Substitutions in a minibinder against a TlpA family protein disulfide reductase

The target is a TlpA family protein disulfide reductase from a Deltaproteobacteria bacterium.

Target sequence: MIRAALVVGLVALSSHAALAECEKDGLNVGSRLPDLKGAVDANKKPFSLKSIKSGWTFVTVGAEWCVPCKKELPAWDKIAASGEFKGKVTFVAVNINHDIEDGKRFNAKLKLKSMNLVYMDEDKAGSLALTMPSTFVADPRGIVRFAHCGFEKQDVDGEVKKMKAELLKLTK

Starting binder sequence: MSEERARRRLPSGYTLIELARIALRLQDGYFPLRVVRAIVAEFGLDDEDVRVFERALAAEVDR

Predicted structure:
Amino acid sequence: MIRAALVVGLVALSSHAALAECEKDGLNVGSRLPDLKGAVDANKKPFSLKSIKSGWTFVTVGAEWCVPCKKELPAWDKIAASGEFKGKVTFVAVNINHDIEDGKRFNAKLKLKSMNLVYMDEDKAGSLALTMPSTFVADPRGIVRFAHCGFEKQDVDGEVKKMKAELLKLTK
Amino acid sequence: MSEERARRRLPSGYTLIELARIALRLQDGYFPLRVVRAIVAEFGLDDEDVRVFERALAAEVDR
Repeated sequence: MIRAALVVGLVALSSHAALAECEKDGLNVGSRLPDLKGAVDANKKPFSLKSIKSGWTFVTVGAEWCVPCKKELPAWDKIAASGEFKGKVTFVAVNINHDIEDGKRFNAKLKLKSMNLVYMDEDKAGSLALTMPSTFVADPRGIVRFAHCGFEKQDVDGEVKKMKAELLKLTK
Repeated sequence: MSEERARRRLPSGYTLIELARIALRLQDGYFPLRVVRAIVAEFGLDDEDVRVFERALAAEVDR
């Protein structure tokens, strides 16, 4: 009985809400992109978005247990590697696995090489990770101009293509 | 030792592996942090339980 109620509660929390739009309480267009509290690189050295001196900031938040992240992250890594956004966009991939070593293993399995790989405690992620994957694009002043949270469809590649088109439009 | 912890029954009667399977199935693979936090709170997971639970979720994602 208690177990059945919990299962129903989990369904209600997540039913069809894992869609492309960010939740009302999430980080949305017009908000200032917050710094990544306590974020570190693979060597546990502090990382701050303030180190991005110019241009646009692309932040995507994921975890090893995030099903769409396995396709989304390599697709963004390929886009970052292409040179299309060189000098215009800094790409940051934030992993929130509870154990940093799990996050590092996940990124290594995906062979991510062209984005800034950072690691952040899940309890500090706040509005950045109410859904996953979550992606935010901030202009040079740090204001979010694009936000995309979660994937409903099985067509992750198609969703990334649409998001890339928007990134190109914004960064002209 | 973390394998043994994954198969230990919580007071609820679930193992962490069973919780991971149920959660992933009901979430259709889109697993928001809010749901993870709800499971941690409901089942009283300590830090080691959370690590094991997340690894179990990742294993189910790889299936």

All structures and binding outcomes here are computed predictions, not laboratory measurements.

The starting binder is the first baseline, and its loop residue Tyr14 rests against target Arg3. Is it improved by phenylalanine in place of Tyr14?

Prediction: It appears not; binding is about the same. The ring keeps target Arg3 and adds Val7, suggesting the hydroxyl is dispensable.

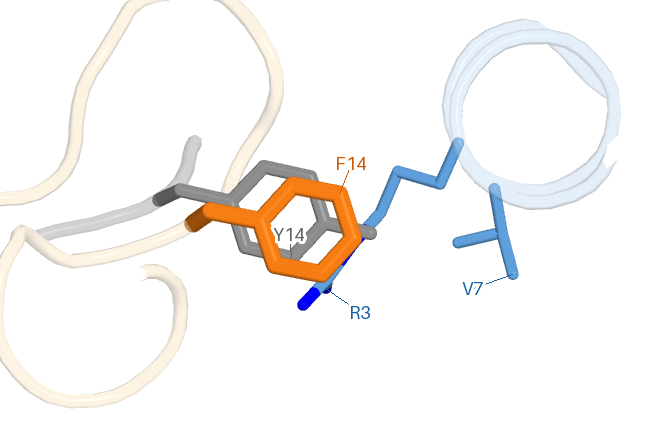
Phenylalanine in place of Tyr14, with the old side chain gray, the new one orange, and target Arg3 and Val7 blue. Throughout, dashed lines are the polar contacts of just the one model drawn; the text counts only contacts that most of the models share.

Binder Ala41, in helix 3, has no steady target contact. Should I worry about arginine in its place?

Prediction: No, it seems to leave binding alone. Arginine finds no lasting partner either.

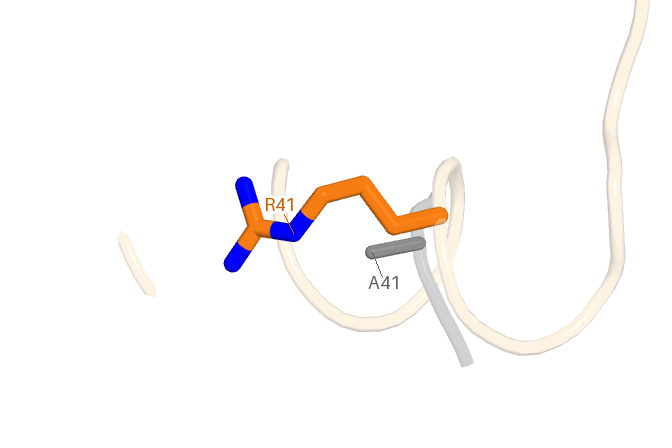
Arginine in place of Ala41, with no target residue near enough to draw.

Binder Glu42 touches target Leu6, and binder Leu57 lies against target Trp65. Could you tell me whether glutamine in place of each improves affinity?

Prediction: No, affinity drops. Gln42 only grazes target Leu6, while Gln57 still meets Trp65. A polar amide may suit that ring less than leucine does, but either substitution could be responsible.

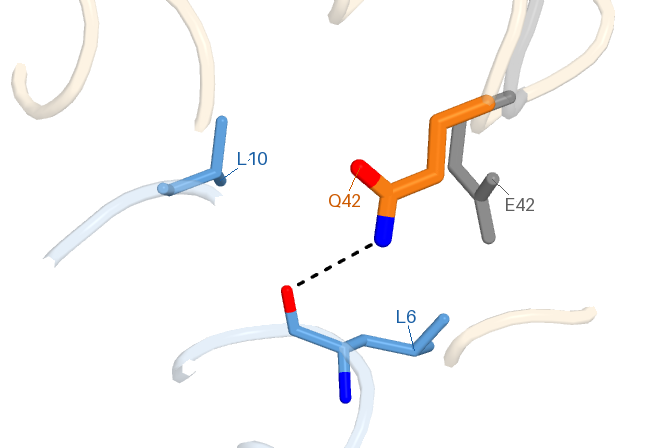
Glutamine in place of Glu42, near target Leu6 and Leu10.

Binder Leu24 brushes target Val67, and binder Glu42 touches target Leu6. Do glutamine in place of Leu24 and leucine in place of Glu42 improve the binder?

Prediction: Apparently not; little changes. Gln24 hydrogen-bonds to the backbone of target Trp65 and Leu42 keeps the Leu6 contact, without net benefit.

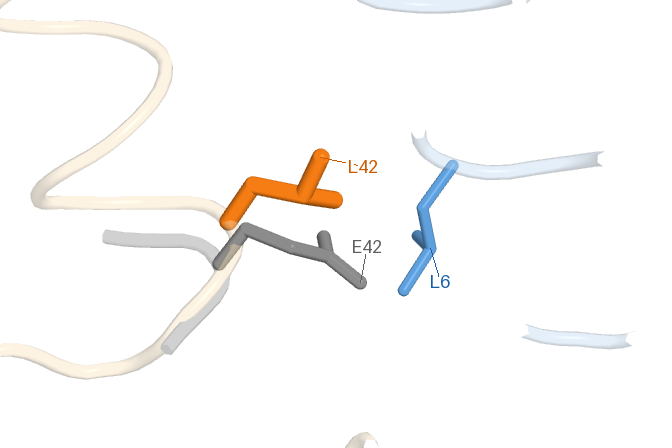
Leucine in place of Glu42, beside target Leu6.

Might glutamate in place of Leu24, the helix 2 residue skimming target Val67, wreck binding?

Prediction: No, binding holds. Glutamate makes no stable contact, so the original touch probably matters little.

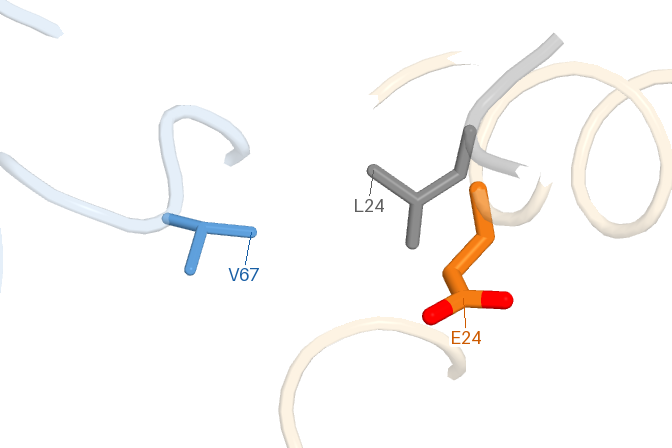
Glutamate in place of Leu24, near target Val67.

Binder Gly29, in helix 2, lightly touches target Val67 and Pro68. Would methionine in its place raise affinity?

Prediction: No, affinity falls. Methionine lies against target Val11 and Ser15 instead, perhaps because its bulk needs a different seating.

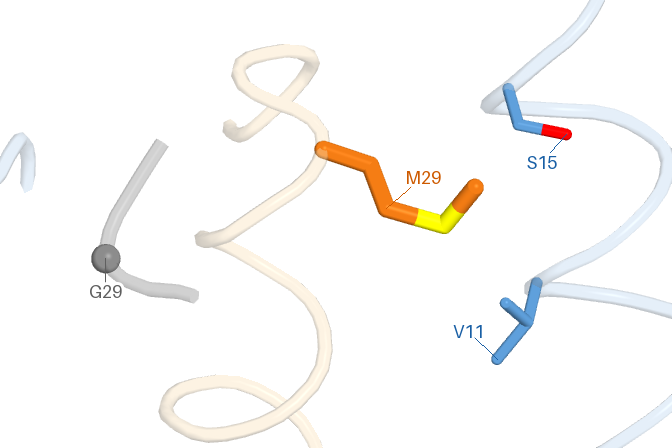
Methionine in place of Gly29, near target Val11 and Ser15, with the old binder overlaid on the new pose.

In helix 4, binder Asp47 grazes target His98 and binder Arg51 meets target Asp99. Is the binder improved by phenylalanine in place of Asp47 and lysine in place of Arg51?

Prediction: It appears so, and this variant becomes the baseline. Both new residues contact target His98, and lysine retains Asp99. The pose shifts, giving binder Arg37 a salt bridge to target Glu122 and binder Glu54 a new hydrogen bond to His98. That rearrangement may explain the gain, which belongs to the pair.

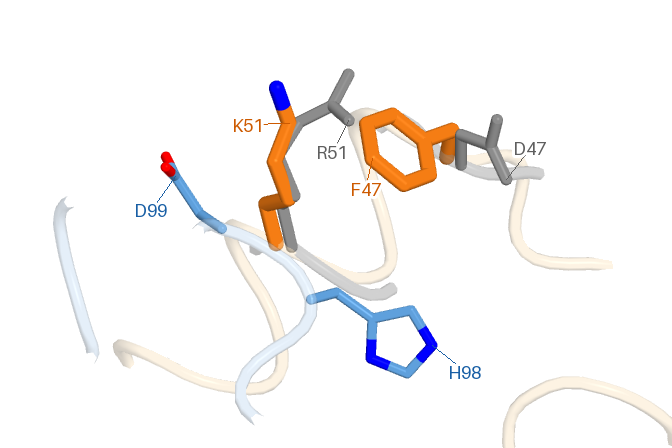
Phenylalanine in place of Asp47 and lysine in place of Arg51, beside target His98 and Asp99.

Binder loop residue Phe31 rests on target Ala18 and Thr131. Should I worry about aspartate in its place?

Prediction: No, it should enhance binding greatly, and it joins the baseline. Asp31 keeps target Thr131 and hydrogen-bonds to the backbone of Met132. Nearby, binder Gln27 gains target Val67, and binder Pro32 gains target Cys66 and Pro68. A small hydrogen-bond acceptor probably seats this loop better than a ring.

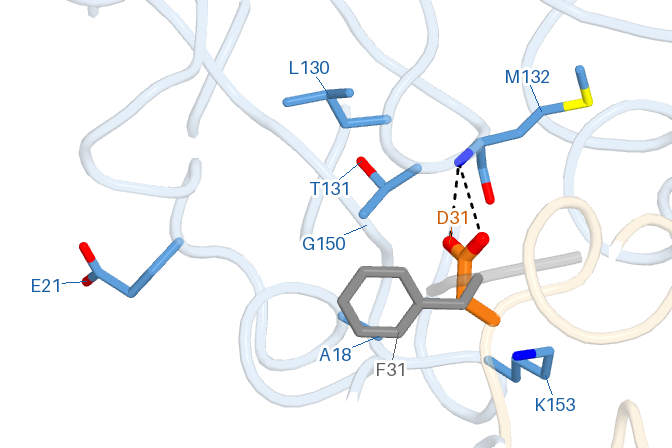
Aspartate in place of Phe31, with target residues including Ala18, Thr131 and Met132.

Binder Arg37 pairs with target Glu122 and bonds to the Ala129 backbone; binder Val61 touches target Trp65, Val67 and Lys70. Could you say whether valine in place of Arg37 and tyrosine in place of Val61 improve affinity?

Prediction: No, affinity drops sharply. Val37 has no steady partner, and Tyr61 loses target Trp65. The missing salt bridge is a plausible cause, though tyrosine's bulk may contribute.

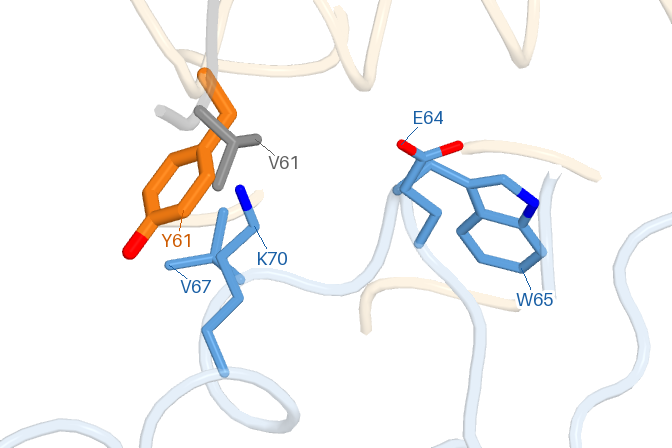
Tyrosine in place of Val61, near target Glu64, Trp65, Val67 and Lys70.

Binder Gln27 hydrogen-bonds to the backbone of target Trp65 and Val67, while its own backbone bonds to target Lys153. Is arginine in its place an improvement?

Prediction: It appears not; binding worsens greatly. Those bonds vanish, and arginine only skims target Val67 and Lys153. It is probably too long, and its charge may be unwelcome near the lysine.

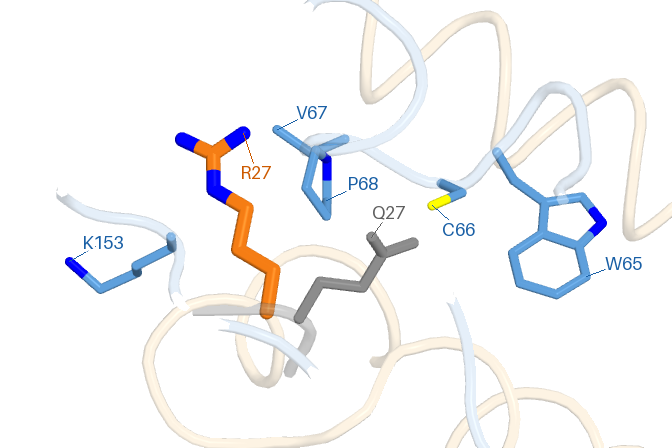
Arginine in place of Gln27, with target residues including Trp65, Val67 and Lys153.

Binder Val61 sits against target Trp65, Val67 and Lys70. Is aspartate in its place cause for concern?

Prediction: No, binding seems unaffected. A new salt bridge to target Lys70 may offset the lost nonpolar contacts. The baseline keeps valine.

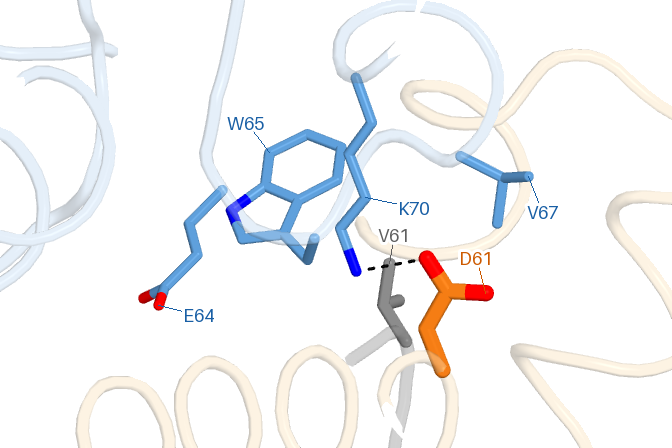
Aspartate in place of Val61, near target Glu64, Trp65, Val67 and Lys70.

Binder Phe43 has no steady target contact, whereas binder Glu54 hydrogen-bonds to target Trp65 and His98. Would aspartate in place of Phe43 and glutamine in place of Glu54 raise affinity?

Prediction: No, affinity falls steeply. No reliable bound arrangement emerges, so contacts cannot explain why. Aspartate might destabilize the binder's fold, or position 54 might need its charge.

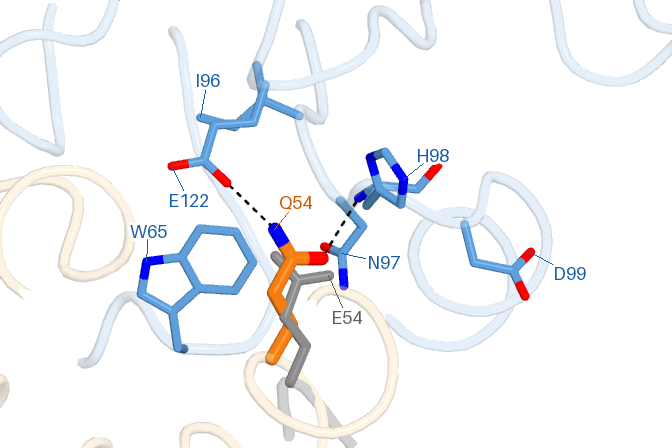
Glutamine in place of Glu54, with target residues including Trp65, His98 and Glu122.

Binder Phe47 leans on target His98. Is the binder improved by glycine in its place?

Prediction: It appears not; binding stays level although the contact disappears. The earlier paired gain therefore seems not to depend on this ring.

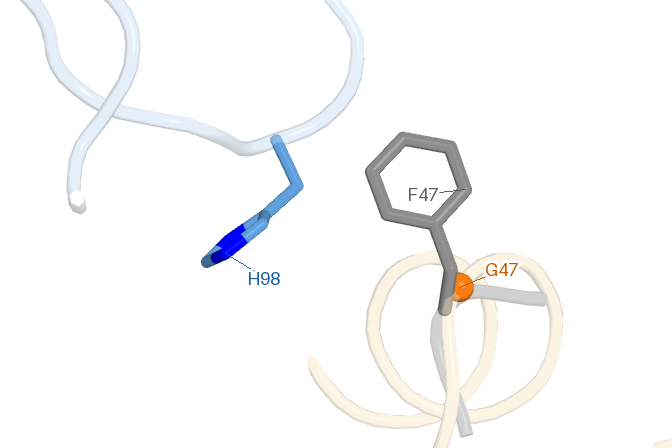
Glycine in place of Phe47, near target His98.

Binder Tyr30 touches target Ala12, and binder Pro32 fits against target Trp65, Cys66 and Pro68. Should I worry about phenylalanine in place of Tyr30 and tryptophan in place of Pro32?

Prediction: Yes, binding should be much weaker. Phe30 moves to target Leu19, Phe151, Glu152 and Lys153, and Trp32 adds target Val67, but binder Gln27 loses its bonds to the target backbone. The added packing apparently cannot replace them; neither substitution is tested alone.

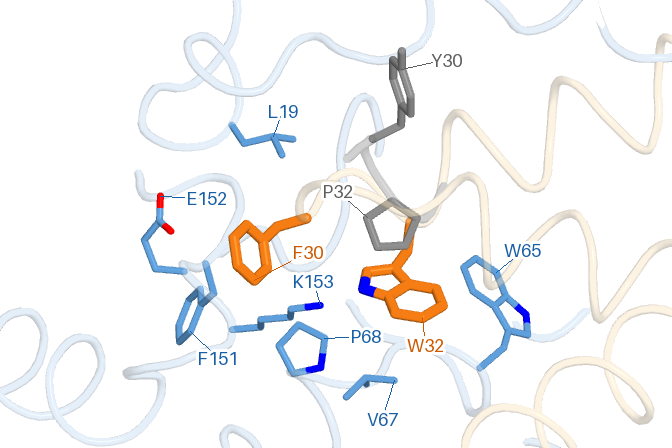
Phenylalanine in place of Tyr30 and tryptophan in place of Pro32, near target Trp65, Pro68 and Phe151, with the old binder overlaid on the new pose.

Could you tell me whether methionine in place of Phe47, which contacts target His98, improves affinity?

Prediction: No, affinity is steady. Methionine keeps that contact, again suggesting a tolerant position.

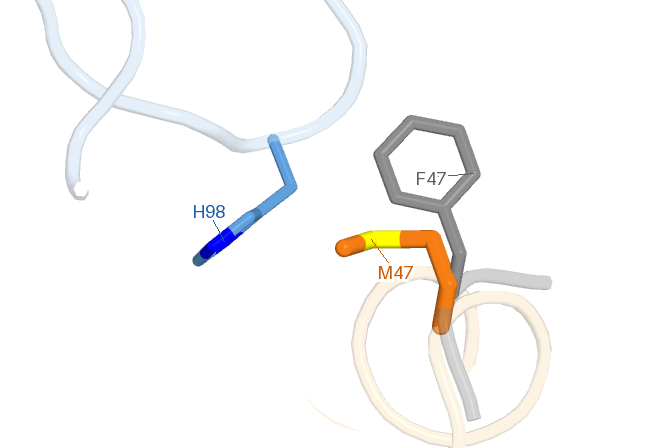
Methionine in place of Phe47, beside target His98.

Binder Glu54 both touches and hydrogen-bonds to target Trp65 and His98. Is aspartate in its place an improvement?

Prediction: It appears not; binding worsens. The bonds survive, but binder Pro32 loses target Trp65 and binder Phe47 loses target His98. The shorter side chain may keep its partners at the expense of the surrounding fit.

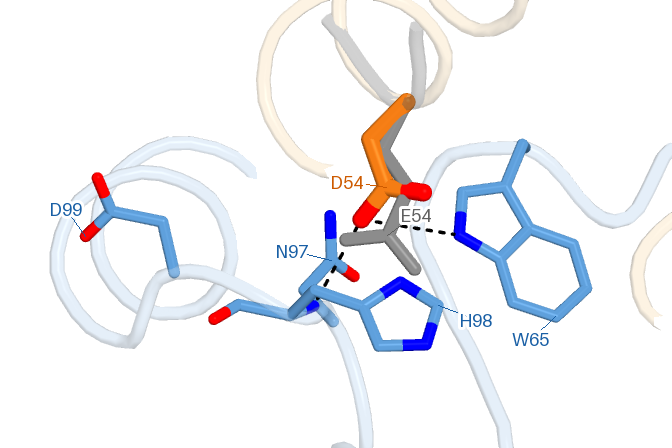
Aspartate in place of Glu54, near target Trp65, Asn97, His98 and Asp99.

Binder Asp31 touches target Thr131 and bonds to the Met132 backbone. Might tyrosine in its place wreck binding?

Prediction: Yes, a large loss is expected. Tyrosine keeps Thr131 but loses the bond, while binder Gln27 loses target Val67 and binder Pro32 loses target Pro68. Like phenylalanine, it seems to seat the loop poorly.

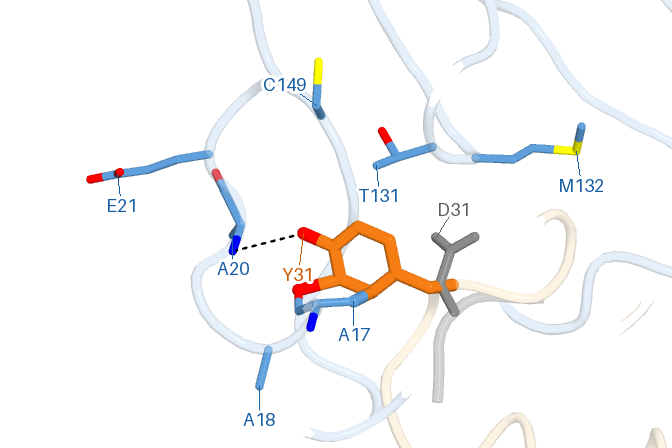
Tyrosine in place of Asp31, with target residues including Ala18, Thr131 and Met132.

The best design carries aspartate in place of Phe31, phenylalanine in place of Asp47 and lysine in place of Arg51. It is predicted to bind far better than the start, with a confidently modelled interface.

Final binder sequence: MSEERARRRLPSGYTLIELARIALRLQDGYDPLRVVRAIVAEFGLDFEDVKVFERALAAEVDR

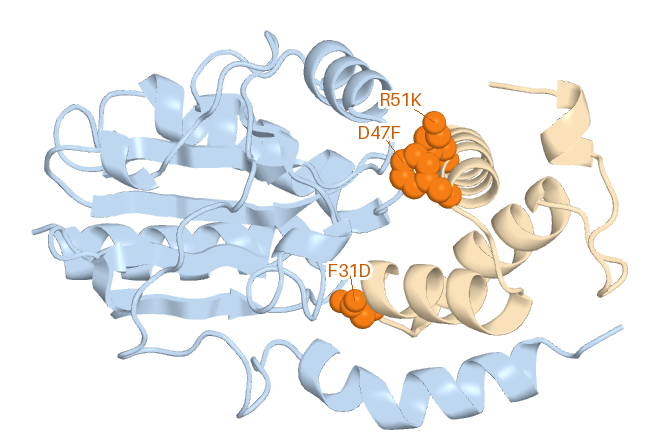
The final complex, with the target pale blue, the binder pale orange and the substituted side chains as orange spheres.

The predictions favor a binder that surrounds target Trp65 with nonpolar side chains, here Pro32, Leu33, Val36 and Leu57, and anchors them with well-fitted polar ones. They favor aspartate at binder position 31 for the target's Met132 backbone, glutamine at 27 for its Trp65 and Val67 backbone, and glutamate at 54 for its Trp65 and His98. Binder Arg37, paired with target Glu122, and Lys51, beside target His98 and Asp99, look worth keeping, though neither is changed alone.

Binder positions 14, 24, 41 and 47 appear tolerant, and 61 accepts valine or aspartate. The predictions argue against aromatic rings at 31, arginine at 27, methionine at 29, a shorter acid at 54, and extra packing that costs hydrogen bonds to the target backbone.